User: The target is a GIY-YIG nuclease family protein from Paenibacillus vulneris.

Target sequence: MSIDEKNYIYLFLDKNEEIIYVGKTKNLTTRLEKQHFTRSGHLPFDCYYRTETILYAQIESEVSMSIYEIYYINKYQPEYNDTHKYKESDIQIDLPELNWVEYKDTGKLKHRTKTKKCSAHMIQARLRDNRDDDLIKAMNELPEYVDKSDIIREALRAYFFDKNLTP

Starting nanobody: DVQLQESGGGLVQAGGSLRLSCAASGSLYSFKYTGWWRQAPGKEREFVARISHLDIPVLADSVKGRFTISIDSAENTLALQMNRLKPEDTAVYYCFAKGDDDYWGQGTQVTVSS

Folding the sequences together gives this model.
């Protein structure tokens, strides 16, 4: 029988064991393998790339699952949650500790450690509405004579070869 | 360098309890996580429990509900409370700390007699 037939809270943890995303589901395997860690995942790819460990905990009721989700979102303020995320230090209650279990990746979680190989020495990235608005504005304000490809190349050189950016 | 010192191992009858402790030369919260692994004779070392610097515990299925892991911040010790012990829990238990490098204790023997 599948573990997907119960109520779950799950955590995405980065390499430093920081919680970067909190979610809930009634279908854990489907949520992780078919909805999150695919091309269609609704979080920024950076979140999926940074995820080192996935923890989950079973919750007895659907209502409690929703309560625990809001609780963990607000207790840890994960970088990639924006819904149900309120002021820091608002929580005045302590909920019982959950029994966390590591989700074992049997090779079905795609798009976690993806560095796209540059084919024919070209790479592309879509700037996303509501997530990259600052970049979209900056790109739209460039003078017409500026070669956007040169900007991208310069940014890549800075990322890979600038001693101050790569410790 | 980080040093880990286990204590609390011993012989106990099935159904009994033991509490393991691990003292560290530096703050346990400076690691990504700390935990316990065990190795029975002729078997590979296996995960038992860990606790992150956010105090998020993770336990192996075989010990869930029987073991509890915690950090005593005042004493800077990692503890493993083992209840309802079974003969299959017999093993050398190792304290482990995950940071930039991995650190292991020397191990403490736990023997559960039937």
């Amino acid at each position: 029988m599948s573990i997907d037939e119960k109520n779950y809270i799950y955590l995405f943890l980065d390499k430093n064991e920081e919680i970067i995303y909190v979610g809930k589901t009634k279908n854990l395997t489907t949520r992780l393998e078919k909805q999150h860690f695919t091309r269609s995942g609704h979080l920024p790819f950076d979140c999926y790339y940074r995820t080192e460990t996935i923890l989950y905990a079973q919750i007895e009721s659907e209502v409690s699952m929703s309560i625990y989700e809001i609780y963990y979102i607000n207790k840890y303020q994960p970088e990639y949650n924006d819904t149900h995320k309120y002021k820091e230090s608002d929580i005045q209650i302590d909920l019982p500790e959950l029994n966390w279990v590591e989700y074992k990746d049997t090779g079905k979680l795609k798009h976690r450690t993806k560095t796209k190989k540059c084919s024919a020495h070209m790479i592309q990235a879509r700037l996303r509405d509501n997530r990259d608005d600052d970049l979209i504005k900056a790109m739209n304000e460039l003078p017409e004579y500026v070669d956007k490809s040169d900007i991208i190349r310069e940014a890549l050189r800075a990322y890979f070869f600038d001693k101050n950016l790569t410790p | 360098d980080v040093q880990l010192q286990e204590s609390g191992g011993g012989l106990v009858q099935a159904g009994g309890s033991l509490r393991l402790s691990c003292a560290a030369s530096g703050s346990l919260y400076s690691f990504k996580y700390t935990g316990w692994w065990r190795q029975a004779p002729g078997k590979e070392r296996e995960f038992v429990a860990r606790i992150s610097h956010l105090d998020i515990p993770v336990l192996a299925d075989s010990v869930k509900g029987r073991f509890t892991i915690s950090i005593d911040s005042a004493e800077n010790t990692l503890a493993l409370q083992m209840n309802r012990l079974k003969p299959e829990d017999t093993a050398v238990y190792y304290c482990f700390a995950k940071g930039d490098d991995d650190y292991w204790g020397q191990g403490t023997q736990v023997t559960v007699s039937s």

All structures and binding outcomes here are predictions, with no experiments behind them.

Suppose someone swaps S52N and P57S into the binder. Is that a predicted upgrade for binding?

Reply: Yes, an upgrade, and this variant becomes the current lead. Both replacements sit in CDR2. Binder Ser52 only grazes target Glu17, while the longer Asn52 rests against it and forms a hydrogen bond. Ser57 gives up proline's packing on target Glu97, and a few contacts shift elsewhere. The new bond may help, but the two effects cannot be separated.

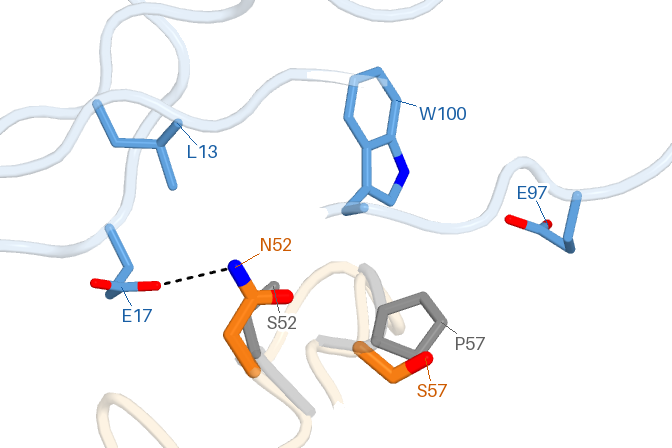
S52N and P57S near target Glu17, Glu97 and Trp100, with old side chains gray, new ones orange and target residues blue. The close-ups each come from a single predicted structure, whose polar contacts are dashed; a bond that most other predictions lack is treated as absent in the text.

User: Does the Y33F, L54F, V58L variant gain or lose predicted affinity compared with the current lead?

Reply: It loses a great deal. In the lead, binder Tyr33 in CDR1 lies against target Glu17, while CDR2's Leu54 meets target Ile19 and Tyr76, and its Val58 meets target Leu55. The variant cannot be placed reliably, so no contacts show which replacement is responsible.

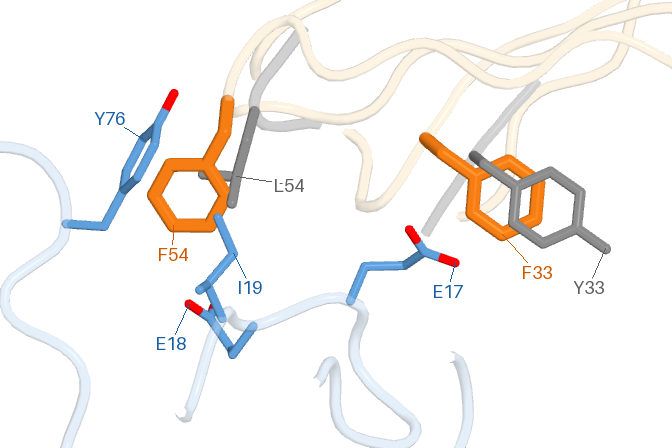
L54F and Y33F with target Glu17, Glu18, Ile19 and Tyr76.

User: Pick the word for predicted binding with Y33H and S57K: stronger or weaker?

Reply: Stronger, and both carry forward. Binder His33 keeps tyrosine's packing against target Glu17 and adds a hydrogen bond to it. Where Ser57 hardly reaches the target, Lys57 forms a salt bridge with target Glu97 and a backbone-to-backbone hydrogen bond with target Trp100. Binder Leu54 and Ile56 also gain contacts with target Tyr76. Giving two acidic side chains polar partners plausibly contributes.

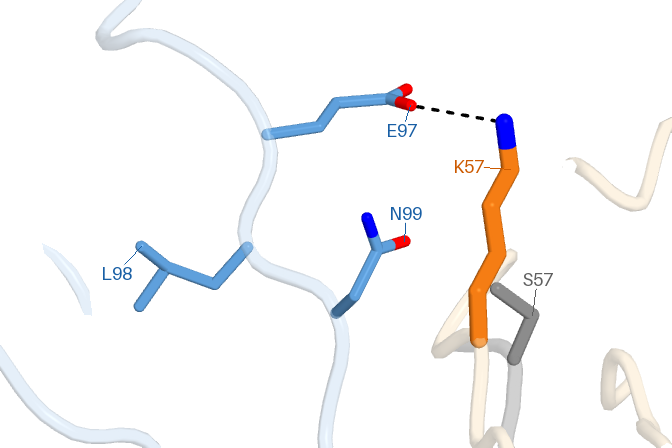
S57K beside target Glu97, Leu98 and Asn99.

User: Do N52S, K57R and L59Q weaken or strengthen modelled binding?

Reply: They strengthen it, making this the current lead. Binder Arg57 keeps both of lysine's bonds and also packs against target Glu97, perhaps helped by its broad guanidinium group. Gln59 in CDR2 contacts target Asn99 and Trp100 just as leucine does. Binder Lys32 gains contacts with target Lys15, Asn16 and Glu17. Returning to Ser52 removes a hydrogen bond to Glu17, so that bond appears dispensable here.

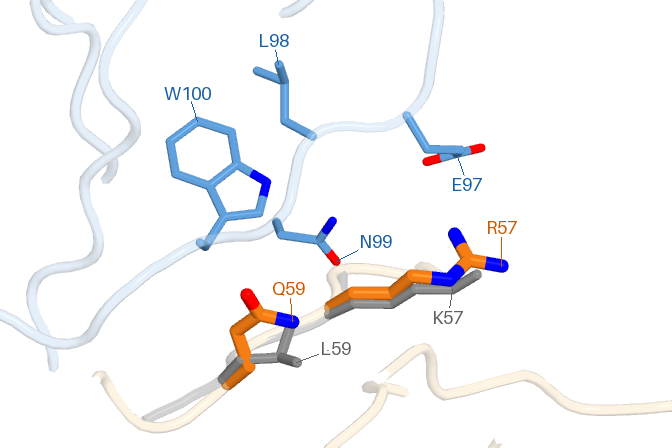
K57R and L59Q along target Glu97, Leu98, Asn99 and Trp100.

User: Claim: the D55V, V58M, Q59V variant and the current lead are predicted to bind about equally. True or false?

Reply: False; it is predicted to bind far worse. In the lead's CDR2, Asp55 skims target Glu97, Val58 nestles against target Leu55, Trp100 and Val101, and Gln59 pairs with the Trp100 backbone. Methionine may be too long for valine's place, but there is no dependable model of the complex to check that against.

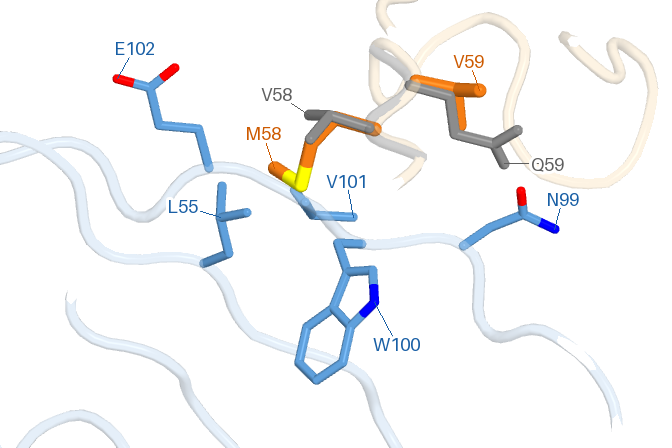
V58M and Q59V laid onto the earlier design's pose, near target Leu55, Asn99, Trp100 and Val101.

User: Suppose the next round brings H33S, L54R and R57L. Would that be a predicted upgrade?

Reply: No, more of a wash, so the lead stays. Binder Ser33 preserves histidine's contacts with target Glu17. Leu57 loses the salt bridge to target Glu97 but keeps the backbone bond to Trp100. Binder Arg54 trades packing on target Ile19 for a salt bridge with Glu18 while still holding Tyr76, and binder Arg50 gains a bridge to target Glu17. The new charge pairs may offset the lost one.

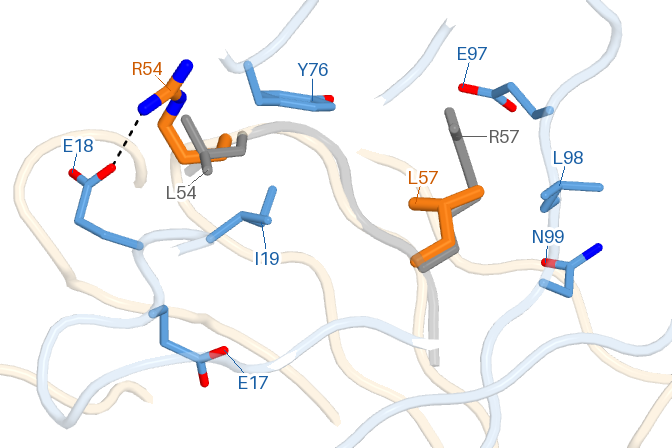
L54R and R57L with target Glu18, Ile19, Tyr76 and Glu97.

User: Explain whether L54T with I56F gains or loses computed affinity against the current lead.

Reply: It loses heavily. Binder Leu54 lies against target Ile19 and Tyr76 and makes a backbone hydrogen bond to the latter, whereas the shorter Thr54 has no lasting contact. Nearby in CDR2, Phe56 keeps isoleucine's contacts with target Leu11, Ile19 and Trp100 but exchanges Tyr76 for Leu55. Binder Lys32 also lets go. Losing target Tyr76 from both positions may be part of the cost.

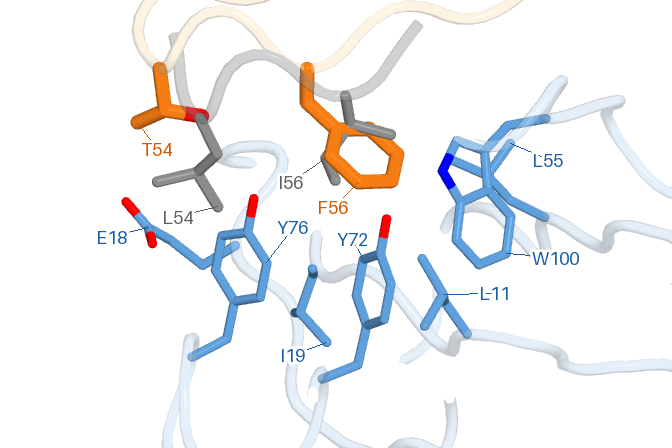
I56F and L54T among target Leu11, Ile19, Leu55, Tyr76 and Trp100.

User: Which word fits expected binding with R57V and V58S: stronger or weaker?

Reply: Weaker, by a wide margin. Binder Val57 has neither arginine's salt bridge to target Glu97 nor its backbone bond to Trp100. Binder Ser58 still meets target Leu55 and Trp100 but misses Val101, and a small polar group probably suits that greasy surface poorly. The bridge from binder Arg50 to target Glu102 disappears too.

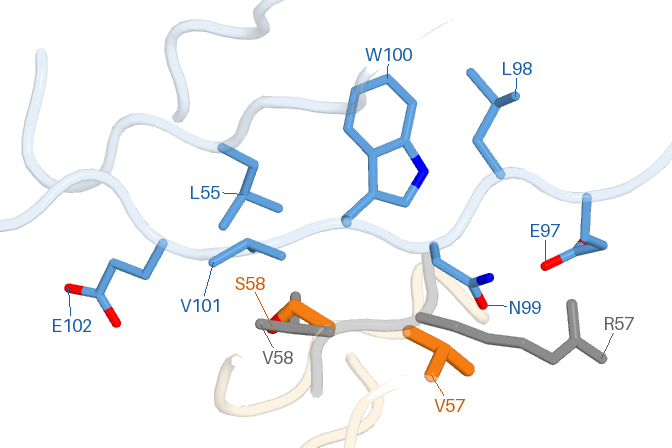
V58S and R57V near target Leu55, Glu97, Trp100 and Val101.

User: Do L54F and R57M weaken or strengthen predicted binding?

Reply: They weaken it sharply. Binder Phe54 leaves target Ile19 and Tyr76 for Glu17 and Glu18, whose charges it cannot complement. Binder Met57 retains the packing on target Glu97 and the backbone bond to Trp100, but cannot form a salt bridge. Unlike in the round with Arg54, no new charge pair appears, which may explain the different result.

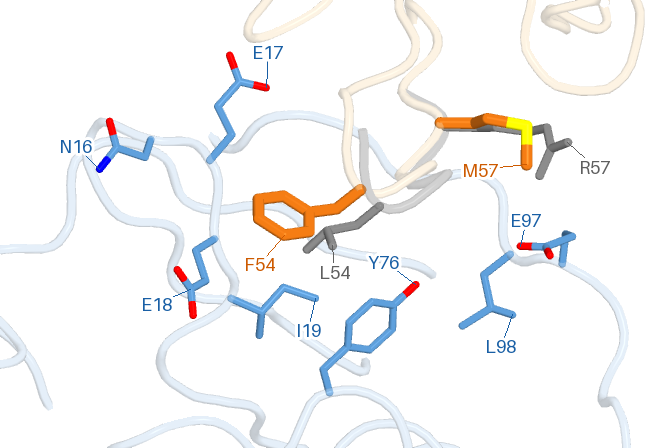
L54F and R57M with target Glu17, Glu18, Ile19, Tyr76 and Glu97.

User: Claim: L54N with I56F leaves modelled binding about equal to the current lead's. True or false?

Reply: False; it comes out far worse. Binder Asn54 hydrogen-bonds to target Glu18 but abandons Ile19 and Tyr76. Binder Phe56 keeps isoleucine's partners and adds target Leu55 and Tyr72, yet binder Arg57 loses its backbone bond to target Trp100. The ring's wider reach seems not to make up for what its neighbors lose.

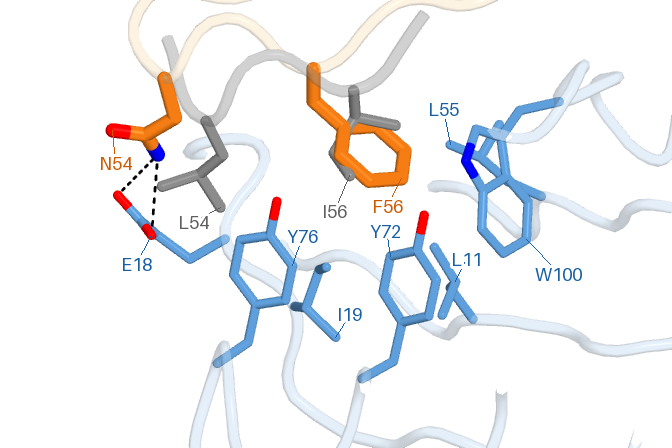
I56F and L54N near target Glu18, Ile19, Tyr72, Tyr76 and Trp100.

User: Suppose someone introduces K32E, R50P and L54M. Would that upgrade predicted binding?

Reply: No, it is a major downgrade. The lead's Lys32, in CDR1, bonds to the backbone of target Lys15 and touches Asn16 and Glu17, while its Arg50, in CDR2, pairs with target Glu102. Glutamate could be repelled by Glu17, and proline removes a positive charge and may distort the backbone. These remain guesses, since no convincing bound arrangement emerges.

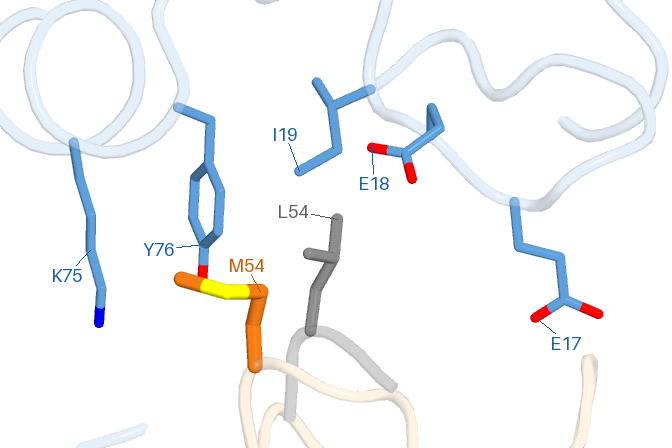
L54M overlaid on the earlier design's pose, beside target Glu18, Ile19 and Tyr76.

User: Is the D55R, V58G variant expected to gain or lose affinity?

Reply: To lose it, substantially. Glycine removes the binder side chain that covers target Leu55, Trp100 and Val101, and it makes the backbone more flexible. That seems a likelier cause than replacing binder Asp55, which scarcely meets the target, but the variant's placement is too uncertain to tell.

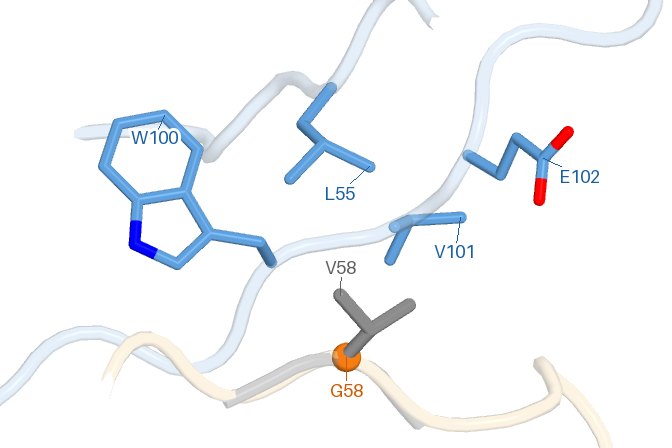
V58G set onto the earlier design's pose, with target Leu55, Trp100 and Val101.

User: Stronger or weaker: what is the binding prediction for D55Y with I56F?

Reply: Much weaker. Binder Tyr55 finds no stable partner. Phe56 adds target Tyr72 to isoleucine's contacts, but binder Leu54 loses target Ile19 and its backbone bond to Tyr76. With Leu54 itself unchanged, this suggests that extra bulk nearby displaces the loop, though either new ring could be responsible.

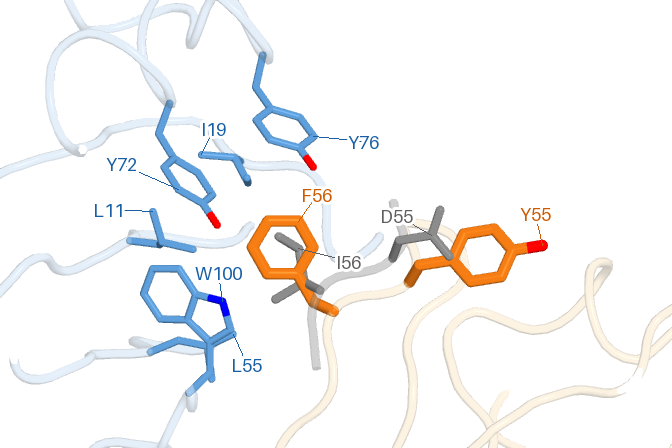
I56F and D55Y among target Ile19, Tyr72, Tyr76 and Trp100.

User: Do R50D, S52R and I56V weaken or strengthen computed binding?

Reply: They weaken it greatly. Binder Asp50 puts a negative charge where arginine pairs with target Glu102, binder Arg52 adds bulk near target Glu17, and Val56 offers less surface to the hydrophobic patch that isoleucine covers. Any of these could matter, and the model gives no trustworthy contacts to decide among them.

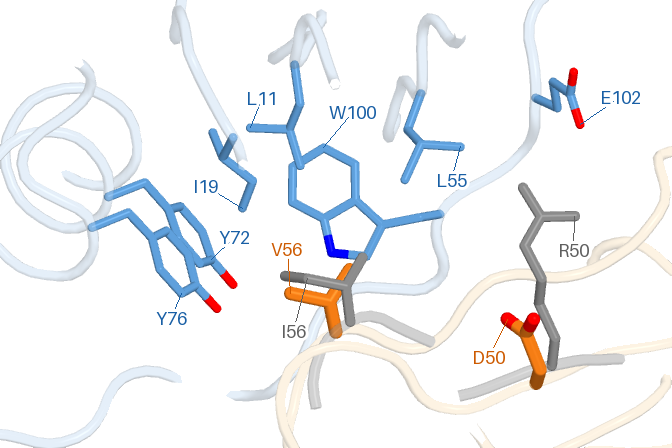
I56V and R50D with target Leu11, Ile19, Tyr76, Trp100 and Glu102.

User: Claim: the D55N, V58I variant about matches the current lead in predicted binding. True or false?

Reply: False; it does worse, though the drop is less severe. Binder Asn55 brushes target Glu97 as aspartate does. Binder Ile58 keeps target Leu55 and Trp100 but loses Val101. Meanwhile, binder Ile56 slips off target Leu11 and Tyr76, and binder Arg57 loses its backbone bond. Even one extra carbon may nudge this segment out of place.

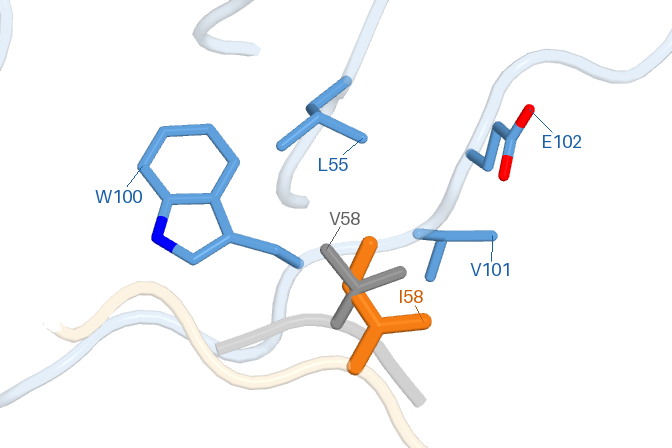
V58I beside target Leu55, Trp100 and Val101.

User: Suppose H33Y, R57Q and Q59L go in. Is that an expected upgrade for binding?

Reply: No, a downgrade. Binder Tyr33 touches target Glu17 without histidine's hydrogen bond. Neutral Gln57 loses the salt bridge to target Glu97, and both it and binder Leu59 lose their backbone bonds to target Trp100. Leu59 makes that bond in the earlier Lys57 lead, so leucine alone probably does not explain its loss.

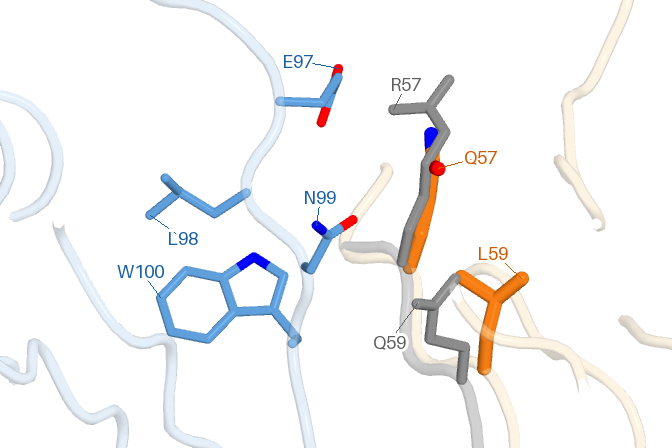
R57Q and Q59L along target Glu97, Asn99 and Trp100.

User: Which design is best overall?

Reply: The lead from the fourth round, which differs from the start by Y33H, P57R and L59Q. It is predicted to bind far better than the starting nanobody, with moderate confidence in the modelled interface.

Final sequence: DVQLQESGGGLVQAGGSLRLSCAASGSLYSFKHTGWWRQAPGKEREFVARISHLDIRVQADSVKGRFTISIDSAENTLALQMNRLKPEDTAVYYCFAKGDDDYWGQGTQVTVSS

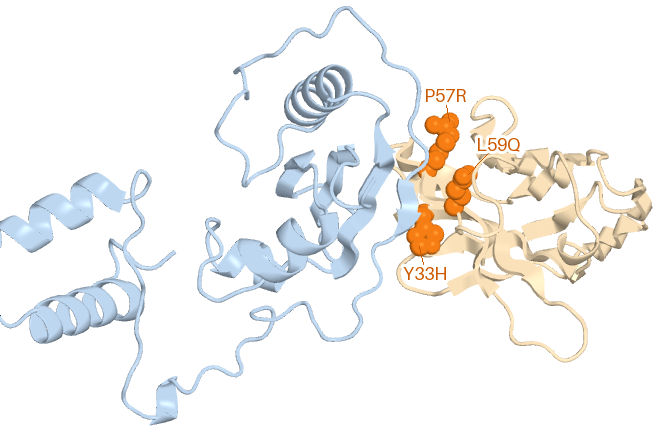
The whole final complex, with the target pale blue, the binder pale orange and side chains that differ from the start as orange spheres.

User: What does this target want from a binder?

Reply: The predictions favor a hydrophobic center in CDR2, bordered by partners for the target's glutamates. Because the replacements come in groups, each position's preference is an inference.

At the center, they favor binder Leu54 against target Ile19 and Tyr76, binder Ile56 against target Leu11, Ile19, Tyr76 and Trp100, and binder Val58 against target Leu55, Trp100 and Val101. Binder positions 57 and 59 hold the backbone of target Trp100.

Around the edge, they favor binder Arg57 for target Glu97, binder Arg50 for target Glu102, and hydrogen bonds from binder His33 and His53 to target Glu17 and Glu18, with binder Lys32 alongside. The binder tolerates Ser33, Arg54 and Leu57 together, without gain.

They disfavor combinations that put phenylalanine at binder position 54 or 56, put a short polar residue at 54, replace Val58, make 32 or 50 acidic, or remove the charge at 57 without a new salt bridge elsewhere.